Antibody edits against a Pseudomonas protein

The target is a carboxymuconolactone decarboxylase family protein from an unclassified Pseudomonas.

Target (residues unprefixed): MSASMDTGREHQNRYPQKFTELNDNVLFGDMWTRTELKPRECSLATVVAMVAMYRLEQLLFDLKRALDNGLCVDELAEVITHLAFYSGWPTAASALNFLSELQACLPIRQE

Starting Fv (heavy H:, light L:, each numbered sequentially): VH: EVQLVESGGGLIQPGGSLRLSCVVSGFTFSDYKMSWIRQAPGKGLEWVSVIYVRGDTYYADSVKGRFTISRDSSQNTLYLQMNSLRAEDTAVYYCARELGGLNAWGQGTLVTVSS VL: DIQMTQSPSPLSASVGDRVTITCQASQDIYAFLNWYQQKPGKAPKLLIHDASRLRAGVPSRFSGSGSGTDFTFTISSLQPEDIATYYCQQSLPPPSTFGGGTKVEIK

Co-folded model of the target and the binder:
Amino acid sequence: MSASMDTGREHQNRYPQKFTELNDNVLFGDMWTRTELKPRECSLATVVAMVAMYRLEQLLFDLKRALDNGLCVDELAEVITHLAFYSGWPTAASALNFLSELQACLPIRQE
Amino acid sequence: EVQLVESGGGLIQPGGSLRLSCVVSGFTFSDYKMSWIRQAPGKGLEWVSVIYVRGDTYYADSVKGRFTISRDSSQNTLYLQMNSLRAEDTAVYYCARELGGLNAWGQGTLVTVSS
Amino acid sequence: DIQMTQSPSPLSASVGDRVTITCQASQDIYAFLNWYQQKPGKAPKLLIHDASRLRAGVPSRFSGSGSGTDFTFTISSLQPEDIATYYCQQSLPPPSTFGGGTKVEIK
Repeated sequence: MSASMDTGREHQNRYPQKFTELNDNVLFGDMWTRTELKPRECSLATVVAMVAMYRLEQLLFDLKRALDNGLCVDELAEVITHLAFYSGWPTAASALNFLSELQACLPIRQE
Repeated sequence: EVQLVESGGGLIQPGGSLRLSCVVSGFTFSDYKMSWIRQAPGKGLEWVSVIYVRGDTYYADSVKGRFTISRDSSQNTLYLQMNSLRAEDTAVYYCARELGGLNAWGQGTLVTVSS
Repeated sequence: DIQMTQSPSPLSASVGDRVTITCQASQDIYAFLNWYQQKPGKAPKLLIHDASRLRAGVPSRFSGSGSGTDFTFTISSLQPEDIATYYCQQSLPPPSTFGGGTKVEIK
């Protein structure tokens, strides 16, 4: 096995090296740092895509990133509710459960 | 190029006050969650404070009531007002930007609280 | 506040060794955990976010895993440039907390 294959790294073992390189260097290293969209807008688009396509395995991470990037729980709830009428009630209901789970982690506001 | 530059550190007596500044460039400051982290000499990292994009602020218990995080987006500057300083506040203070973790850090400014 | 317990501290290993560092949270933090590398006299550098996601440009010998309360950071083949102190950090809920750090040395 070449030195470029990390035996302790699950993601490399599952993917071609080029796919991993593009994911790490282009998606996370470039697309999220571009200025044509604000981080808030990138997060909104990502959450919409994950909910609409019923790809909820990663949704908790994307919701947390959305909060970090300036979306709030009320805005995310509104987006998910809107999507129920276009992408189906089950995916929206499941997404609201993840949002509630994240909301339970939010602190009491400090002054 | 993303840069964060801390300043305002120095030697101060217990009970004194200092204001740290972090001037940022290479990104739109108001779009990102920002934090202060400190490290006492020879010790580990300690999170101090955070300001969220929407303006909410949080503090470590050890500094609550004495330190205030704030920002001036027109000046691209993050502040840490430190009052009632104690010897245990002696540390290098870093500012850092949140984007998938604390992905950009300044080089730090030393605050020494000593008689 | 959430306590983050990191071990071992310190750690000595030879070039080429597999190095494993663990981090345990005092309560469930899902996968909201980051890993940082700090070399002497320098600011920390983010290596891994959200337990297992490598930051762009981080060498593939670094990896992370875990969820809930138990997290693992691995260097598959230690290189001389990996001598540093490594910290875990829980990133939600505030207040955020760091582990005590693991200094990795060449023996």

Nothing here is measured: the structures are computed, and every effect on binding is a model's judgment of the interface.

1. H:Arg54 forms a salt bridge with Glu75 and touches Gly70 and Cys72, while L:Phe32 lies against Leu60, Phe61, Lys64 and Leu102. What do H:R54I and L:F32L do together? Prediction: binding is about unchanged. H:Ile54 keeps only Gly70, and L:Leu32 only Phe61 and Lys64. New contacts from H:Tyr52 and L:Pro93 may offset the losses. The starting design remains the parent.

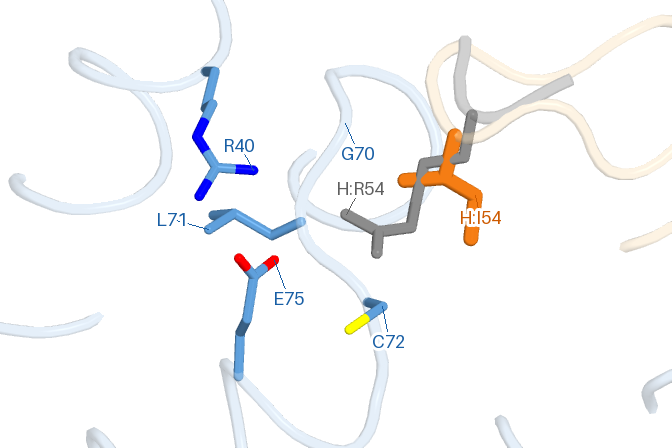
H:R54I near Gly70, Cys72 and Glu75, with the old side chain gray, the new one orange and target residues blue. Throughout, dashed lines are the polar contacts of just the one model drawn; some don't hold up in repeat predictions, and the text doesn't count them.

2. L:Tyr30 rests on Leu60 and Cys105. What happens when L:Y30F removes its hydroxyl? Prediction: little changes, and the parent stays. Phenylalanine keeps both contacts, suggesting that the ring does the work.

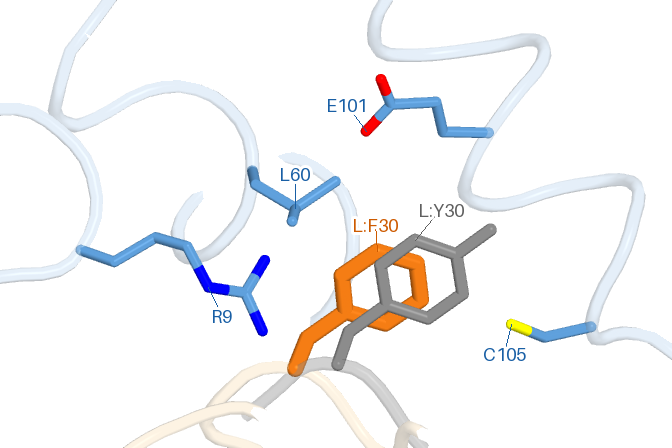
L:Y30F beside Leu60 and Cys105.

3. H:Tyr52 grazes Leu67 and Asp68, L:Asp50 touches Phe61, and L:Pro94 touches Pro107. How does a candidate with H:Y52L, L:D50F and L:P94V fare? Prediction: it is a poorer predicted binder and is dropped. The model cannot place it reliably, so no contacts point to a culprit.

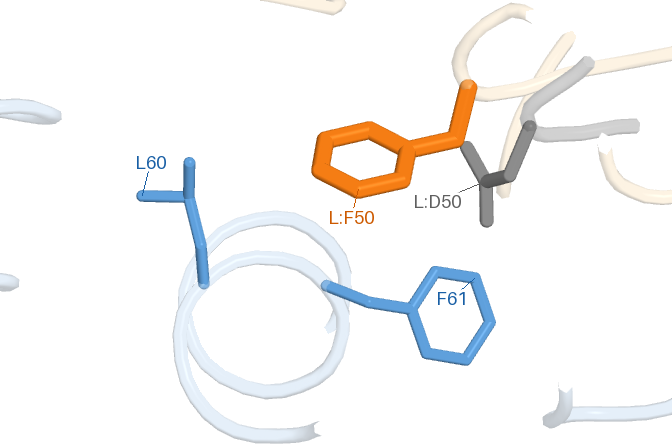
L:D50F beside Leu60 and Phe61.

4. What about L:P94V alone, replacing the proline that meets Pro107? Prediction: this edit is predicted to strengthen binding and enters the parent. L:Val94 still meets Pro107 and adds a backbone-to-backbone hydrogen bond with Cys105. The likely reason is that valine has the backbone NH that proline lacks.

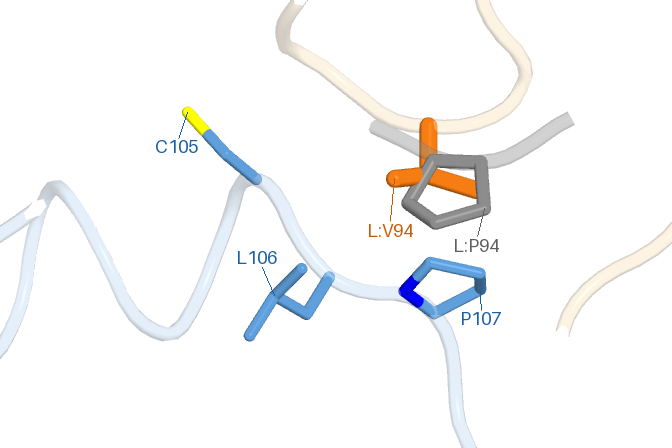
L:P94V beside Cys105, Leu106 and Pro107.

5. In this parent, L:Tyr30 touches just Leu60. What does L:Y30F do here? Prediction: binding stays roughly level, and the edit is left behind. L:Phe30 touches Leu60 and Glu101, so the hydroxyl again looks dispensable.

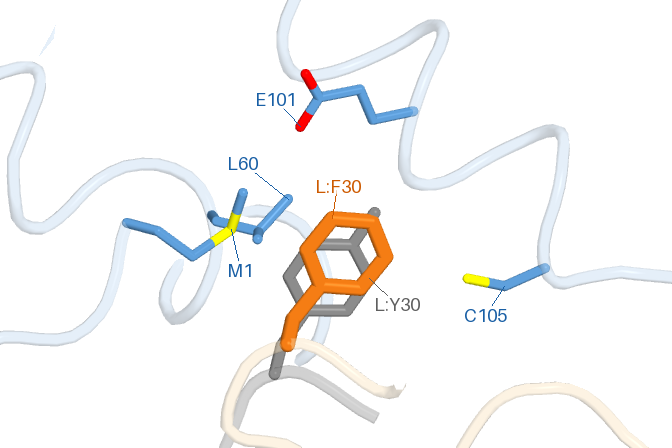
L:Y30F near Leu60 and Glu101.

6. H:Leu99, in the third heavy-chain loop, only brushes Trp32, Thr33 and Arg65. What follows from H:L99Y? Prediction: the candidate is a better predicted binder and becomes the parent. H:Tyr99 lies against Trp32 and Pro39 and hydrogen-bonds to the Trp32 backbone. Its longer, polar-tipped side chain probably spans a gap that leucine leaves open.

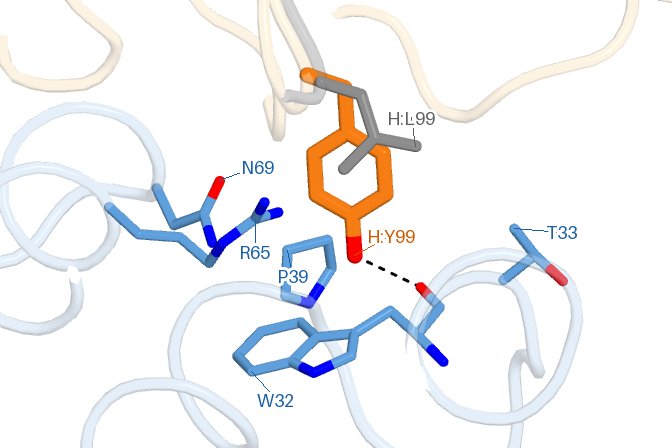
H:L99Y near Trp32, Thr33 and Pro39.

7. H:Val53 contacts Asn69 and Gly70, H:Tyr58 contacts Pro107, and L:Pro93 contacts Cys105. Where do H:V53K, H:Y58L and L:P93D lead? Prediction: they are predicted to weaken binding greatly, so the parent stands. No dependable arrangement emerges. Putting charges at two uncharged contacts could be costly, as could losing the ring, but these effects cannot be separated.

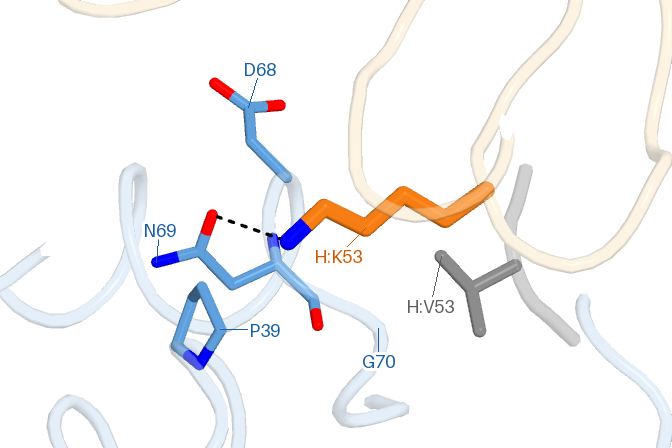
H:V53K near Asn69 and Gly70.

8. H:Tyr52 touches Leu67, H:Asp56 pairs with Arg109, and L:Phe32 meets Leu60, Lys64 and Leu102. What comes of H:Y52T, H:D56N and L:F32L? Prediction: this is a far poorer predicted binder, and it is discarded. The antibody shifts, H:Thr52 makes no lasting contact, the Arg109 salt bridge disappears, and L:Leu32 reaches only Phe61 and Lys64. H:Tyr99 also loses its contacts. Since candidate 1 tolerates L:F32L, the heavy-chain edits or the combination may be responsible.

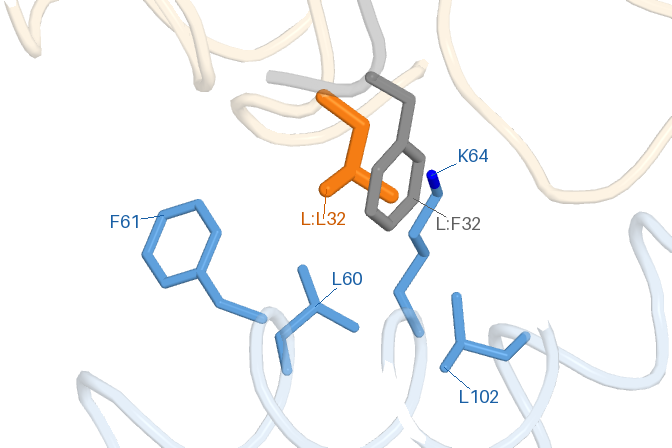
L:F32L among Leu60, Phe61, Lys64 and Leu102.

9. L:Leu92 sits against Lys64 and Cys105, and L:Pro93 against Cys105. How do L:L92I and L:P93R compare? Prediction: they make no clear difference and are not kept. Both positions retain their partners. A new hydrogen bond from the L:Ser91 backbone to Lys64 may help balance the loss of the L:Val94 hydrogen bond and the H:Glu98–Lys64 salt bridge.

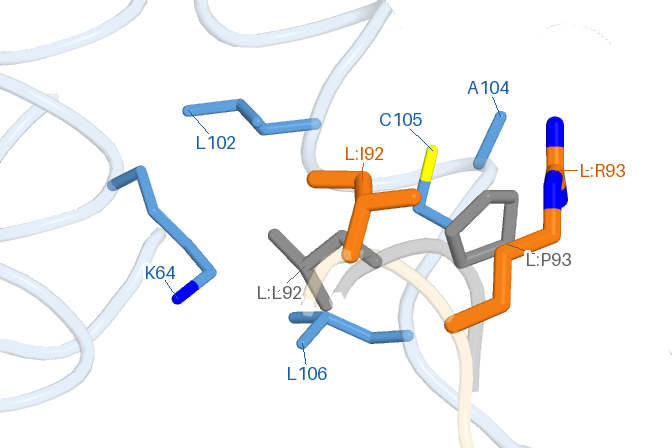
L:L92I and L:P93R near Lys64 and Cys105.

10. H:Tyr52 meets Leu67, H:Val53 meets Asn69 and Gly70, and H:Tyr99 holds Trp32 and Pro39. What is the effect of H:Y52F, H:V53Y and H:Y99L? Prediction: the trio is predicted to weaken binding sharply, leaving the parent in place. H:Phe52 hardly reaches Leu67, H:Tyr53 trades Asn69 for Arg40, and H:Leu99 keeps only Pro39. Losing Trp32 plausibly contributes, though the edits around Leu67 and Gly70 may matter as much or more.

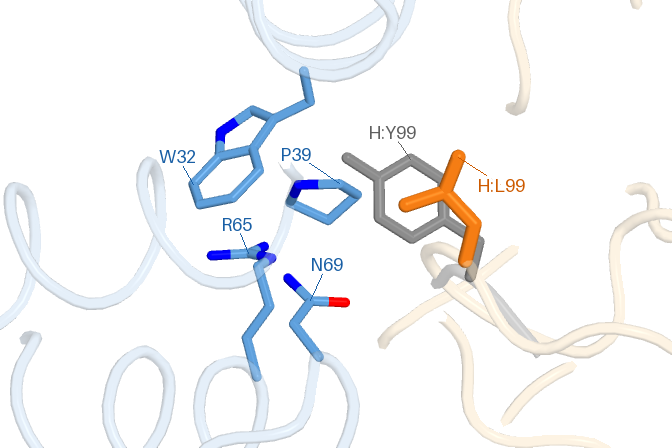
H:Y99L near Trp32 and Pro39.

11. H:Arg54 touches Gly70 and Cys72 and pairs with Glu75, but lies near the like-charged Arg40. H:Gly100 just skims Arg65. What do H:R54P and H:G100L bring? Prediction: together they are predicted to strengthen binding, and both are carried forward. The antibody repositions, H:Pro54 keeps Gly70, and H:Leu100 reaches Phe28. L:His49 also meets Phe28, and the L:Leu54 backbone hydrogen-bonds to Asp24. Covering Phe28 with a hydrophobic side chain and relieving repulsion from Arg40 are both plausible causes, though neither edit is tested alone.

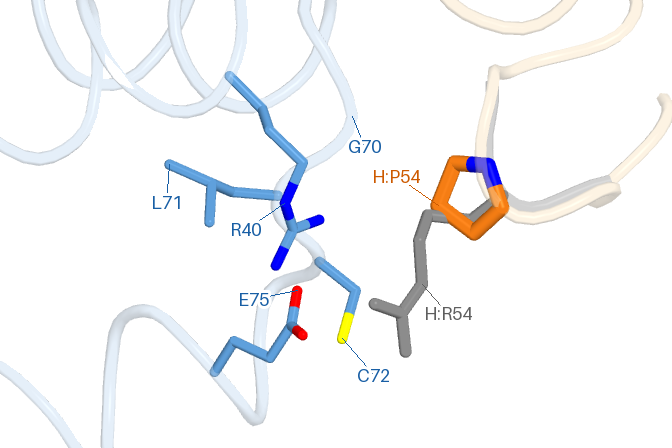
H:R54P near Arg40, Gly70 and Glu75.

12. L:Asp50 lies against the aromatic Phe61. How does the hydrophobic replacement L:D50L fare? Prediction: it yields a poorer predicted binder, so aspartate stays. Leucine still touches Phe61, and the contacts do not explain the decline. Perhaps the negative charge suits nearby Arg65.

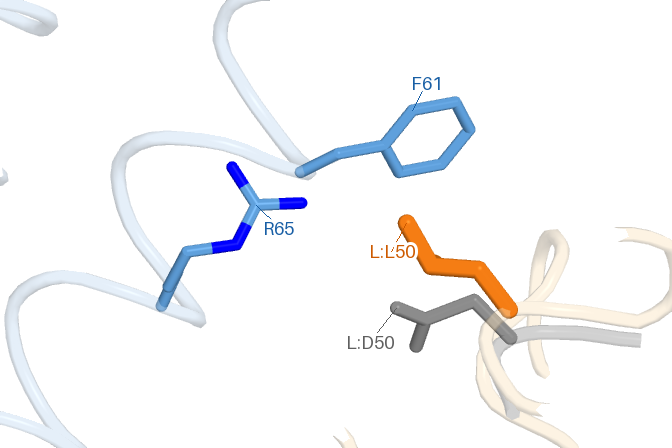
L:D50L near Phe61 and Arg65.

13. L:Phe32 nestles among Leu60, Phe61, Lys64 and Leu102, while L:Val94 hydrogen-bonds to Cys105 and touches Pro107. What happens with L:F32Y and L:V94K? Prediction: a much poorer predicted binder results, and the parent is retained. Its placement is too uncertain to read contacts from. A hydroxyl may fit badly in that largely hydrophobic patch, but the lysine could equally be at fault.

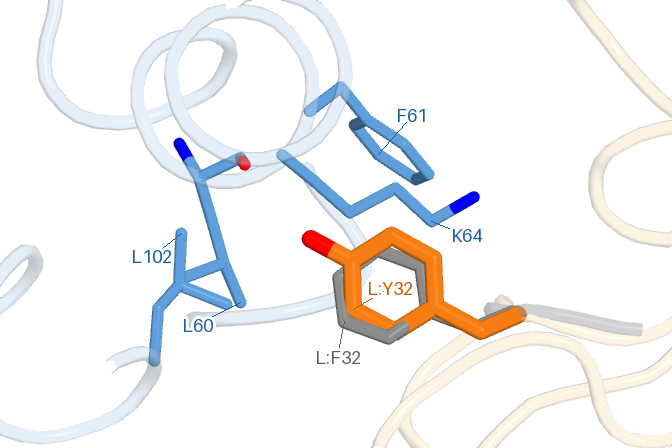
L:F32Y laid onto the parent's pose, among Leu60, Phe61, Lys64 and Leu102.

14. L:Ser52 has no consistent target partner, and L:Pro93 touches Cys105. What do L:S52R and L:P93V change? Prediction: binding is much the same, and neither edit is adopted. The antibody shifts, L:Arg52 pairs with Glu10 and touches Gln12, and L:Val93 keeps Cys105. The gains may be cancelled by lost contacts with Leu67 and Leu102 and a lost salt bridge to Lys64.

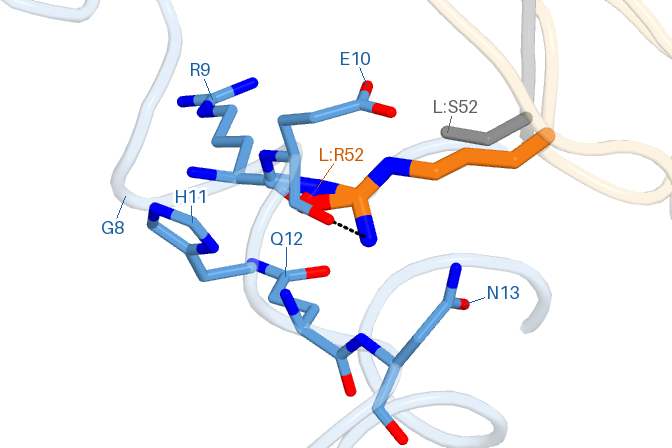
L:S52R near Glu10 and Gln12.

15. H:Asp31, in the first heavy-chain loop, contacts Lys38 and Pro39. What does H:D31M do? Prediction: it is predicted to weaken binding and is set aside. Methionine keeps only Lys38, and L:Ser91 loses a hydrogen bond to Lys64. A negative charge probably suits the neighborhood of Lys38 better than a neutral chain does.

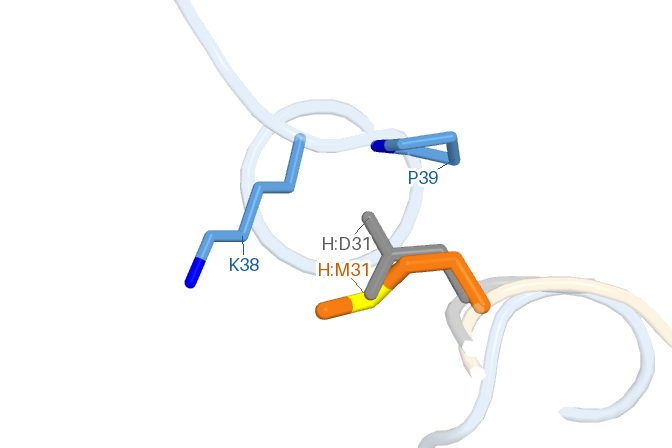
H:D31M beside Lys38 and Pro39.

16. H:Tyr99 engages Trp32, Pro39 and Asn69, the framework residue L:His49 touches Phe28, and L:Val94 meets Cys105 and Pro107. How do H:Y99L, L:H49R and L:V94E turn out? Prediction: this candidate is a better predicted binder and replaces the parent. H:Leu99 only brushes Trp32 and Thr33, and L:Arg49 keeps Phe28 despite approaching Arg65. L:Glu94 keeps the Cys105 backbone bond but leaves Pro107, whose backbone now hydrogen-bonds to H:Tyr58. That bond and a new H:Tyr58 contact with Leu106 may help, but the contacts do not clearly explain the gain, and no single edit can be credited.

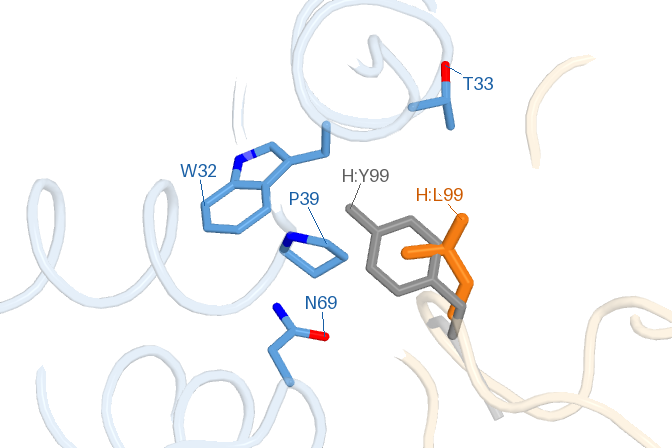
H:Y99L near Trp32, Thr33 and Pro39.

Candidate 16 is the best overall, a far better predicted binder than the start, with a confidently modelled interface. Its net edits are H:R54P, H:G100L, L:H49R and L:P94E.

Final Fv: VH: EVQLVESGGGLIQPGGSLRLSCVVSGFTFSDYKMSWIRQAPGKGLEWVSVIYVPGDTYYADSVKGRFTISRDSSQNTLYLQMNSLRAEDTAVYYCARELLGLNAWGQGTLVTVSS VL: DIQMTQSPSPLSASVGDRVTITCQASQDIYAFLNWYQQKPGKAPKLLIRDASRLRAGVPSRFSGSGSGTDFTFTISSLQPEDIATYYCQQSLPEPSTFGGGTKVEIK

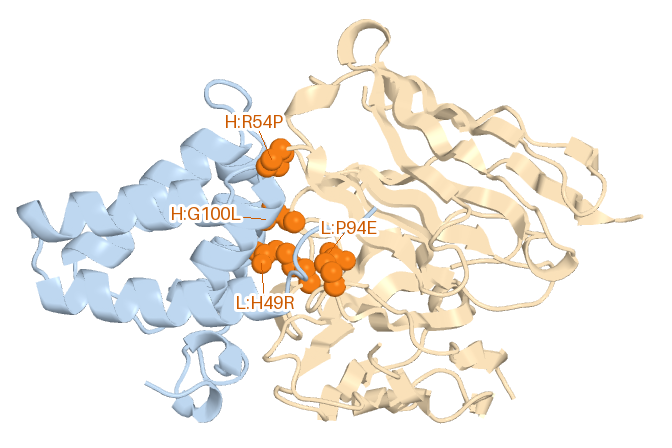
The final complex, with the target pale blue, the binder pale orange and side chains that differ from the start as orange spheres.

What does this target want? The predictions favor hydrophobic cover for Leu60, Phe61 and Leu102, supplied by L:Phe32 and an aromatic ring at L:30. They favor a backbone at L:94 that can hydrogen-bond to Cys105, as valine and glutamate do. The final interface also uses H:Tyr58 along Leu106 and Pro107, H:Lys33 paired with Asp68, compact H:Val53 and H:Pro54 at Gly70, and H:Leu100 and L:Arg49 at Phe28, though none is tested alone. Tyrosine at H:99 helps in isolation but is not essential.

The predictions favor keeping aspartate at H:31 and L:50, where hydrophobic replacements fare worse. They also counsel caution with replacing H:Tyr52, putting large residues at H:53, or combining L:Tyr32 with L:Lys94, although that evidence comes only from grouped edits.